# Tuning a minibinder against Cmr5

A phenylalanine sits on a helix of Cmr5, a protein of bacterial type III-B CRISPR systems, with arginine and lysine side chains nearby. This site is the target for a 79-residue minibinder.

Target sequence: MTTRTESQQTLDQRRAQHAWQAIEKLDRFSNQQRDEYAREAKKLPVRIMASGLGQALAFICAKASDKKETLSQLHRDLTDWVLNGRGLKGAAPESLLQSVFRGDADFMRRATNEVLAYLQWLNRFAEAKGLGKSND

Starting binder: SREALIEMVKESLIDEFDDIARDAPRLRPAARRMRDDLRRVPGADRRLLERQRRYIERDGAPEWAEAVPLIDYLLRLLQ

Computed backbone of the complex, before any changes:
Amino acid sequence: MTTRTESQQTLDQRRAQHAWQAIEKLDRFSNQQRDEYAREAKKLPVRIMASGLGQALAFICAKASDKKETLSQLHRDLTDWVLNGRGLKGAAPESLLQSVFRGDADFMRRATNEVLAYLQWLNRFAEAKGLGKSND
Amino acid sequence: SREALIEMVKESLIDEFDDIARDAPRLRPAARRMRDDLRRVPGADRRLLERQRRYIERDGAPEWAEAVPLIDYLLRLLQ
Repeated sequence: MTTRTESQQTLDQRRAQHAWQAIEKLDRFSNQQRDEYAREAKKLPVRIMASGLGQALAFICAKASDKKETLSQLHRDLTDWVLNGRGLKGAAPESLLQSVFRGDADFMRRATNEVLAYLQWLNRFAEAKGLGKSND
Repeated sequence: SREALIEMVKESLIDEFDDIARDAPRLRPAARRMRDDLRRVPGADRRLLERQRRYIERDGAPEWAEAVPLIDYLLRLLQ
């Protein structure tokens, strides 16, 4: 991702840069694990529309137990962007899920919008790298 | 549009039944049937979705959990 200057980035440029770095960090995982991450990320926008951010994150965390490290990584990437990159003030700075549980309606609304905007870039970059196809 | 949203949620539900069939061998035949039934019907079919919802509720397996909100959302969109 190339910026115009180091001192001047739009919010959307920062979103894209963070999402690209999140996809690049997946290189430490196997191909199967990277596809798992991408499939879960692809499902998120519709799940958020259907059930809200809190329930969508709860499903990810429940599946991320000690067996699916990539789902933990997905939750951490969303946490990092929303709470550290975008800078929304969450009650639990290490966990977006916990911040959503502890937050008020304004936090929920802002975090939801930010996650959806971030996922547009994340999913675009995952698709560009061919992730999430579960094929040969 | 509302029709486009319905199609988007339907595709997500189809994908979820695929994932269940991949990950839960006991549910695989039922999940494949539900996926295939959705593919066979154009648009979204209220009676089909209600039958799938009742089956899942009666079966009770936790692996269906992520499909339920999608079925319920589709049913709301069809009201």

Every structure and outcome here comes from computation, with no affinities measured. Each candidate is made from and compared with the parent sequence, meaning the best design so far, and only an improvement is carried forward.

## Ser12Thr and Glu16Arg

On binder helix 1, Ser12 rests against target Val46, while Glu16 forms salt bridges with target Lys43 and Arg47. With Ser12Thr and Glu16Arg, predicted affinity falls sharply. No reliable binding arrangement emerges. Arginine probably repels the glutamate's former partners, though threonine may contribute.

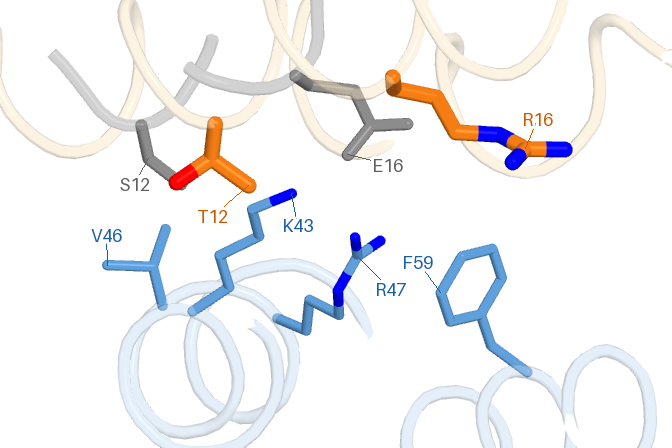
Glu16Arg and Ser12Thr (old side chains gray, new orange) with target Lys43, Val46 and Arg47 (blue). The close-ups each come from a single predicted structure, whose polar contacts are dashed; the text goes by what most predictions agree on, which may be fewer bonds.

## Asp18Ala

Binder Asp18, also on helix 1, has no steady target contact. The Asp18Ala variant is predicted to bind about as well as the parent sequence. Alanine finds no partner either, which may explain why.

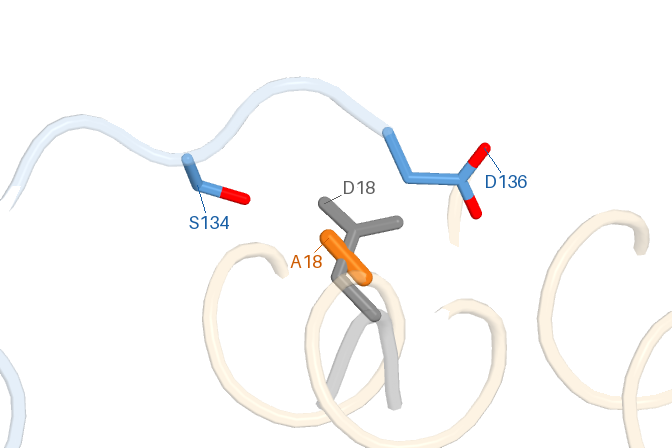
Asp18Ala with target Ser134 and Asp136.

## Val9Trp and Pro69Ser

Binder Val9 meets target Val46, and Pro69, on binder helix 4, lies against target Phe59. With Val9Trp and Pro69Ser in place, the binder is expected to bind far worse. Its placement becomes uncertain. Tryptophan may crowd the interface, or polar serine may poorly replace proline against an aromatic ring.

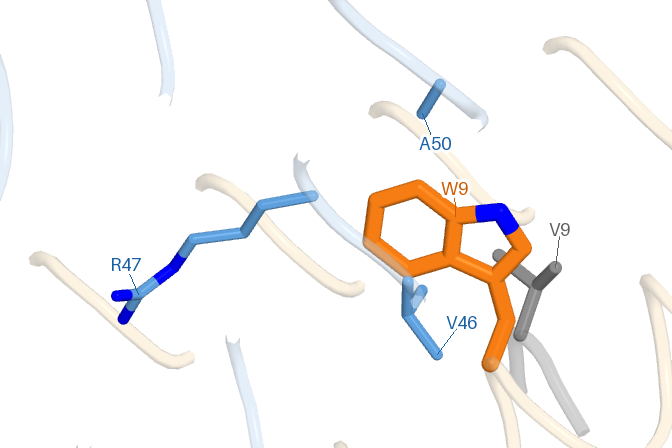
Val9Trp with target Val46, Arg47 and Ala50.

## Tyr73Leu

Tyr73 on binder helix 4 covers target Met49 and Ala50. The computed outcome for Tyr73Leu is a loss. Leucine keeps both contacts, but binder Arg76 loses its hydrogen bond to the target's Ala50 backbone, and binder Asp19 approaches the similarly charged target Glu40. These costs may outweigh new packing between binder Leu70 and target Val46.

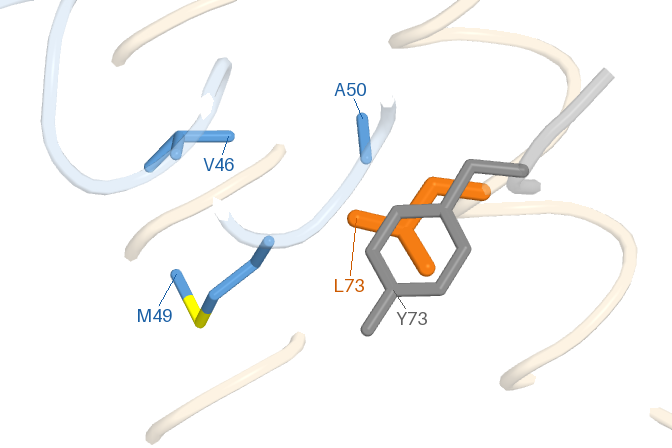
Tyr73Leu with target Val46, Met49 and Ala50.

## Ala65Ile and Glu66Asp

On binder helix 4, Ala65 grazes target Phe59, while Glu66 packs against that ring and pairs with target Arg47 and Lys63. Combining Ala65Ile and Glu66Asp is predicted to disfavor binding. Isoleucine makes no lasting contact. Aspartate keeps both salt bridges but loses packing against those partners and a backbone hydrogen bond to Arg47, perhaps because it is shorter.

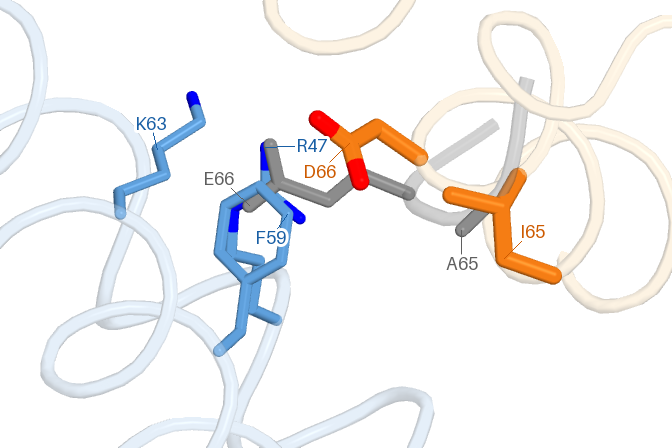
Glu66Asp and Ala65Ile with target Arg47, Phe59 and Lys63.

## Ser12Val and Tyr73Leu

Binder Ser12 touches target Val46, and binder Tyr73 touches target Met49 and Ala50. With Ser12Val and Tyr73Leu, modelled affinity rises, and this candidate becomes the parent sequence.

Valine packs against target Lys43 as well as Val46, leucine behaves as before, and binder Asp23 gains a salt bridge to target Lys68. Since Tyr73Leu alone is a loss, the gain points to valine, whose compact nonpolar side chain probably suits Val46 and the hydrocarbon stem of Lys43.

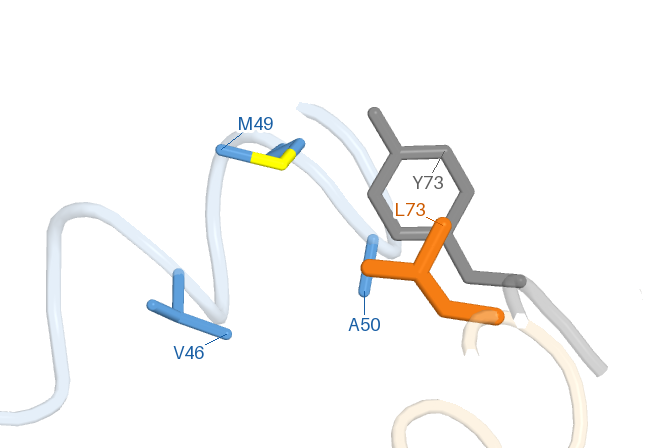
Tyr73Leu with target Val46, Met49 and Ala50.

## Val9Ser and Asp23Leu

On binder helix 1, Val9 contacts target Val46 and Asp23 pairs with target Lys68. The Val9Ser and Asp23Leu variant is predicted to be less able to bind. Serine still reaches Val46, but leucine has no partner, and binder Asp19 loses a salt bridge to target Arg39. Lost charge pairs and reduced nonpolar surface could both matter.

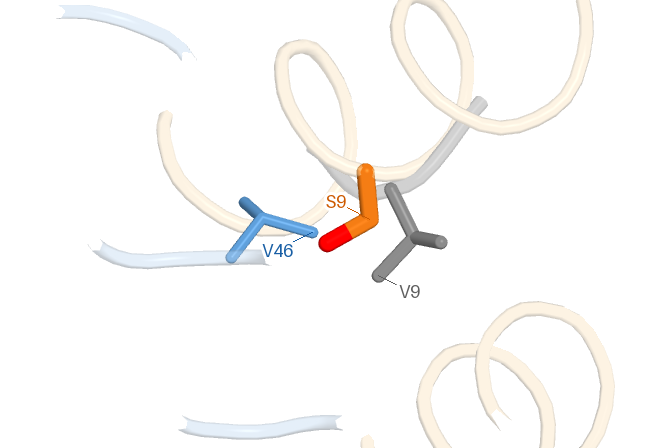
Val9Ser with target Val46.

## Asp18Ala with Val12 and Leu73 present

Binder Asp18 still lacks a stable target partner. With Asp18Ala in place, expected binding is about the same. Alanine also stays out of contact, suggesting that this charge is dispensable.

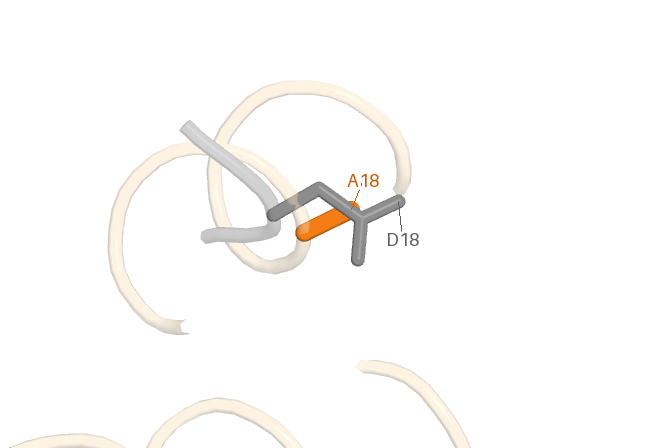
Asp18Ala, with no target residue close enough to draw.

## Arg39His and Pro69Thr

The binder's own Arg39, on helix 2, has no regular target contact, while its Pro69 sits against target Phe59. The computed outcome for Arg39His with Pro69Thr is a large loss. Histidine remains unengaged, and threonine leaves Phe59 to merely brush target Ala50 and Ser51. Lost proline packing is the likelier cause, though neither mutation is tested alone.

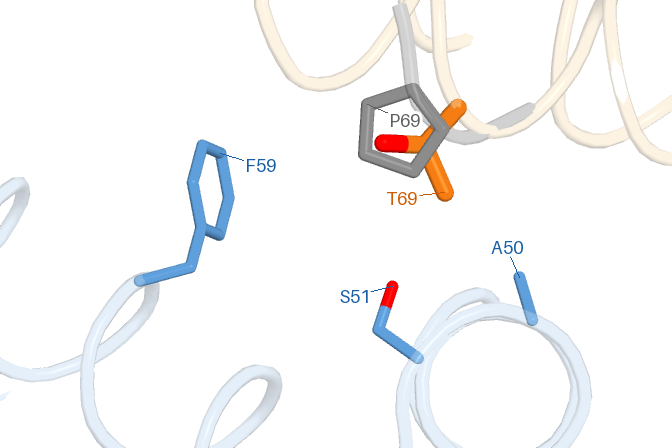
Pro69Thr with target Ala50, Ser51 and Phe59.

## Val12Trp

Binder Val12 nestles against target Lys43 and Val46. Val12Trp strongly disfavors binding in the prediction. The binder has no convincing placement, probably because tryptophan's double ring cannot fit where valine does.

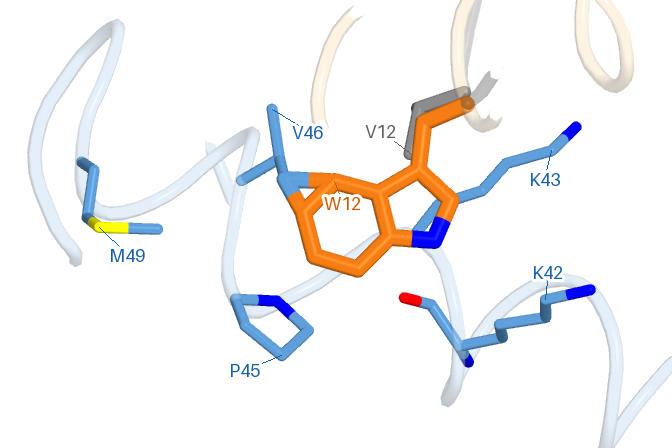
Val12Trp with target Lys42, Lys43, Pro45, Val46 and Met49.

## Asp15Tyr and Asp19Ser

On binder helix 1, Asp15 skims target Lys42 and Lys43, and Asp19 forms salt bridges with target Arg39 and Lys43. With Asp15Tyr and Asp19Ser, predicted affinity drops steeply. There is no dependable complex to inspect, but removing two acids beside a positive patch is a plausible cause.

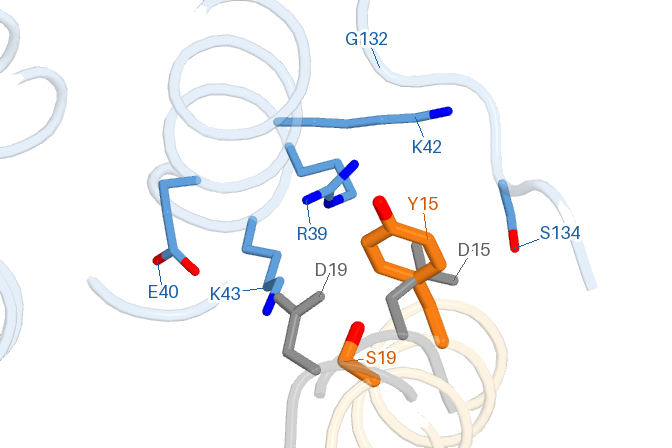
Asp15Tyr and Asp19Ser with target Arg39, Glu40, Lys42 and Lys43.

## Leu5Trp and Asp15Trp

Binder Leu5 leans on target Met49, while binder Asp15 lightly touches target Lys42 and Lys43. Leu5Trp with Asp15Trp is expected to leave the binder much less able to bind. Both tryptophans pack against those same neighbors, so the contacts do not explain the result.

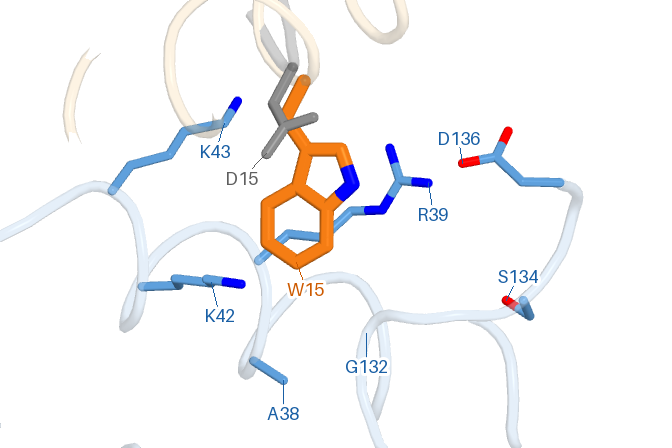
Asp15Trp with target Arg39, Lys42 and Lys43.

## Val12Leu and Leu73Ala

Binder Val12 meets target Lys43 and Val46, and binder Leu73 covers target Met49 and Ala50. With Val12Leu and Leu73Ala in place, modelled binding is far worse. No trustworthy arrangement appears. Leucine may be too large at position 12, alanine too small at 73, or both.

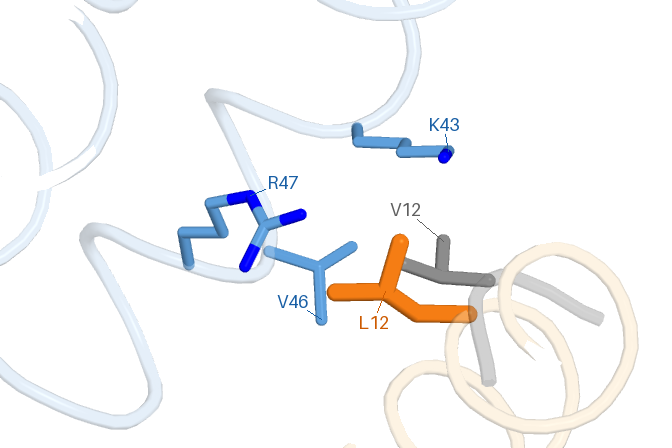
Val12Leu with target Lys43, Val46 and Arg47.

## Glu66Lys

Binder Glu66 touches target Phe59 and pairs with target Arg47 and Lys63. The predicted outcome for Glu66Lys is a large loss. Lysine holds no steady contact, the binder shifts, and its Glu16 and Asp19 each lose a salt bridge. Repulsion from the two positive target residues is the likely reason.

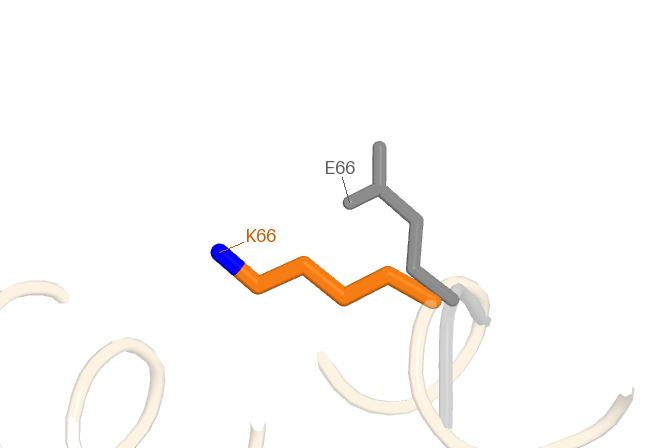
Glu66Lys, with the old binder overlaid on the new pose and no target residue close enough to draw.

## Asp18Ala and Met34Leu

Neither binder Asp18 nor Met34, on binder helix 2, steadily touches the target. Together, Asp18Ala and Met34Leu are computed to favor binding, and both enter the parent sequence. Neither new side chain engages the target, so contacts offer no explanation. Because Asp18Ala alone is neutral, Met34Leu or the combination may help, perhaps through the binder's own fold.

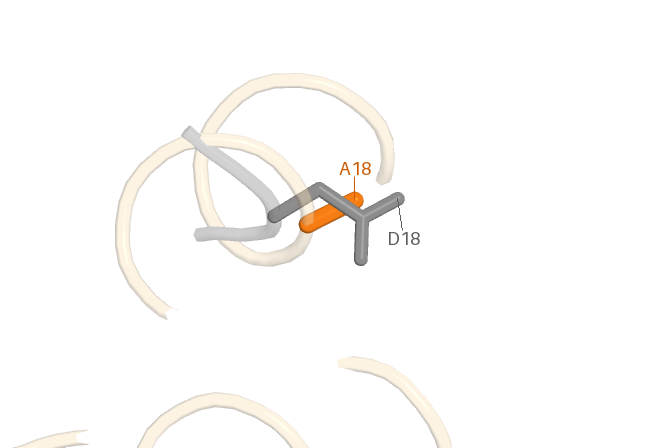
Asp18Ala, with no target residue within drawing range.

## Glu66Tyr

In this parent sequence, binder Glu66 pairs with target Arg47 and rests on target Phe59. With Glu66Tyr, predicted affinity rises greatly, and the mutation is kept.

Tyrosine packs against target Phe59 and Lys63 and makes a backbone hydrogen bond to Arg47, while binder Glu16 gains a salt bridge to Lys63. Snug packing by an uncharged residue, together with that new pairing, seems to more than repay the lost salt bridge.

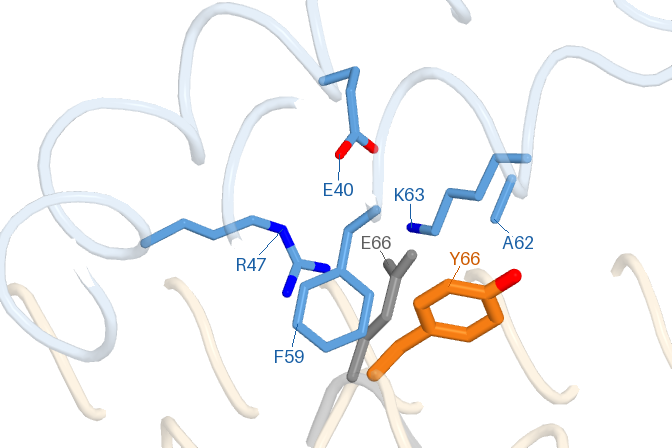
Glu66Tyr with target Glu40, Arg47, Phe59 and Lys63.

## Arg22Pro and Arg39Phe

Binder Arg22 sits near the like charge of target Arg39, while the binder's own Arg39 has no target partner. The Arg22Pro and Arg39Phe variant is predicted to bind far less well. Neither replacement contacts the target steadily, and binder Glu16 loses its bridges to target Lys43 and Lys63, although some contacts form elsewhere. Proline, lacking a backbone amide hydrogen, may distort helix 1.

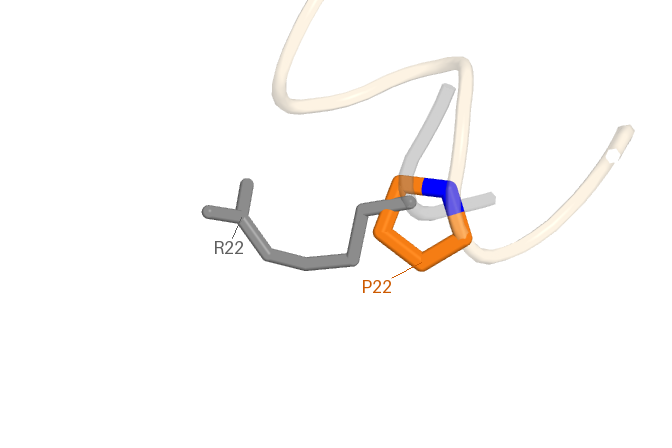
Arg22Pro, with the old binder overlaid on the new pose and no target residue close enough to draw.

## Asp19Tyr and Asp23Trp

Binder Asp19 pairs with target Arg39 and Lys43, and binder Asp23 with target Lys68. With Asp19Tyr and Asp23Trp in place, expected binding is worse. Tyrosine settles against target Lys63, and tryptophan only grazes target Asp66. A new bridge from binder Asp15 to target Lys43 apparently cannot offset the lost charge pairs.

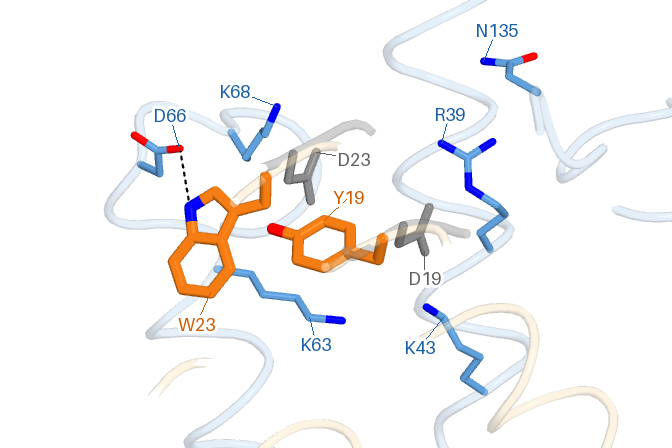
Asp19Tyr and Asp23Trp with target Arg39, Lys43, Lys63, Asp66 and Lys68.

## Tyr66Thr and Leu73Phe

Binder Tyr66 lies against target Phe59 and Lys63, and binder Leu73 against target Met49 and Ala50. The computed outcome for Tyr66Thr with Leu73Phe is roughly a wash, so the parent sequence stays. Those contacts persist, as does the backbone hydrogen bond to target Arg47. Position 66 may not need a ring, though the two mutations could offset each other.

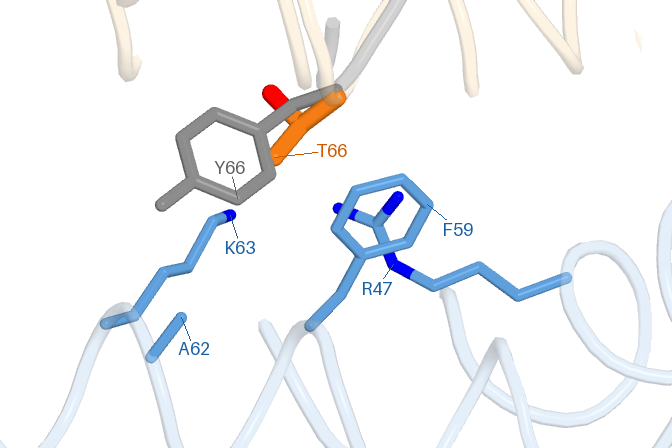
Tyr66Thr with target Arg47, Phe59, Ala62 and Lys63.

## What Cmr5 wants from a binder

The best design carries Ser12Val, Asp18Ala, Met34Leu, Glu66Tyr and Tyr73Leu. It has a confidently modelled interface and is predicted to bind far better than the starting binder.

Final binder: SREALIEMVKEVLIDEFADIARDAPRLRPAARRLRDDLRRVPGADRRLLERQRRYIERDGAPEWAYAVPLIDLLLRLLQ

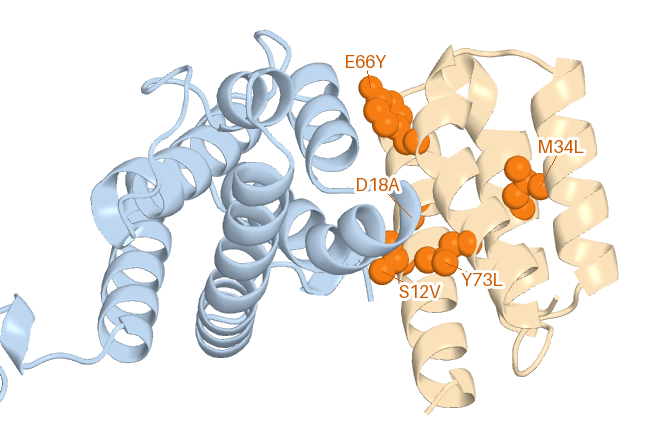
The final complex, with the target pale blue, the binder pale orange and side chains that differ from the start as orange spheres.

On binder helix 1, the predictions favor a nonpolar strip of Leu5, Met8, Val9 and a compact Val12 over target Val46 and Met49. Further along, they favor acids at positions 16, 19 and 23, facing target Arg39, Lys43, Arg47, Lys63 and Lys68.

On binder helix 4, they favor Pro69 against target Phe59 and an uncharged residue at 66 that packs against target Phe59 and Lys63, with tyrosine the best supported. Position 73 appears to suit a sizeable hydrophobic side chain over target Met49 and Ala50. Leucine is carried forward there, although tyrosine does better in the direct comparison.

The predictions argue against tryptophan at binder position 12 and lysine at 66. Less directly, paired mutations warn against arginine at 16, tryptophan at 5 or 9, aromatic rings at 15, proline at 22, replacing Pro69, and removing the acids that meet the target's positive charges.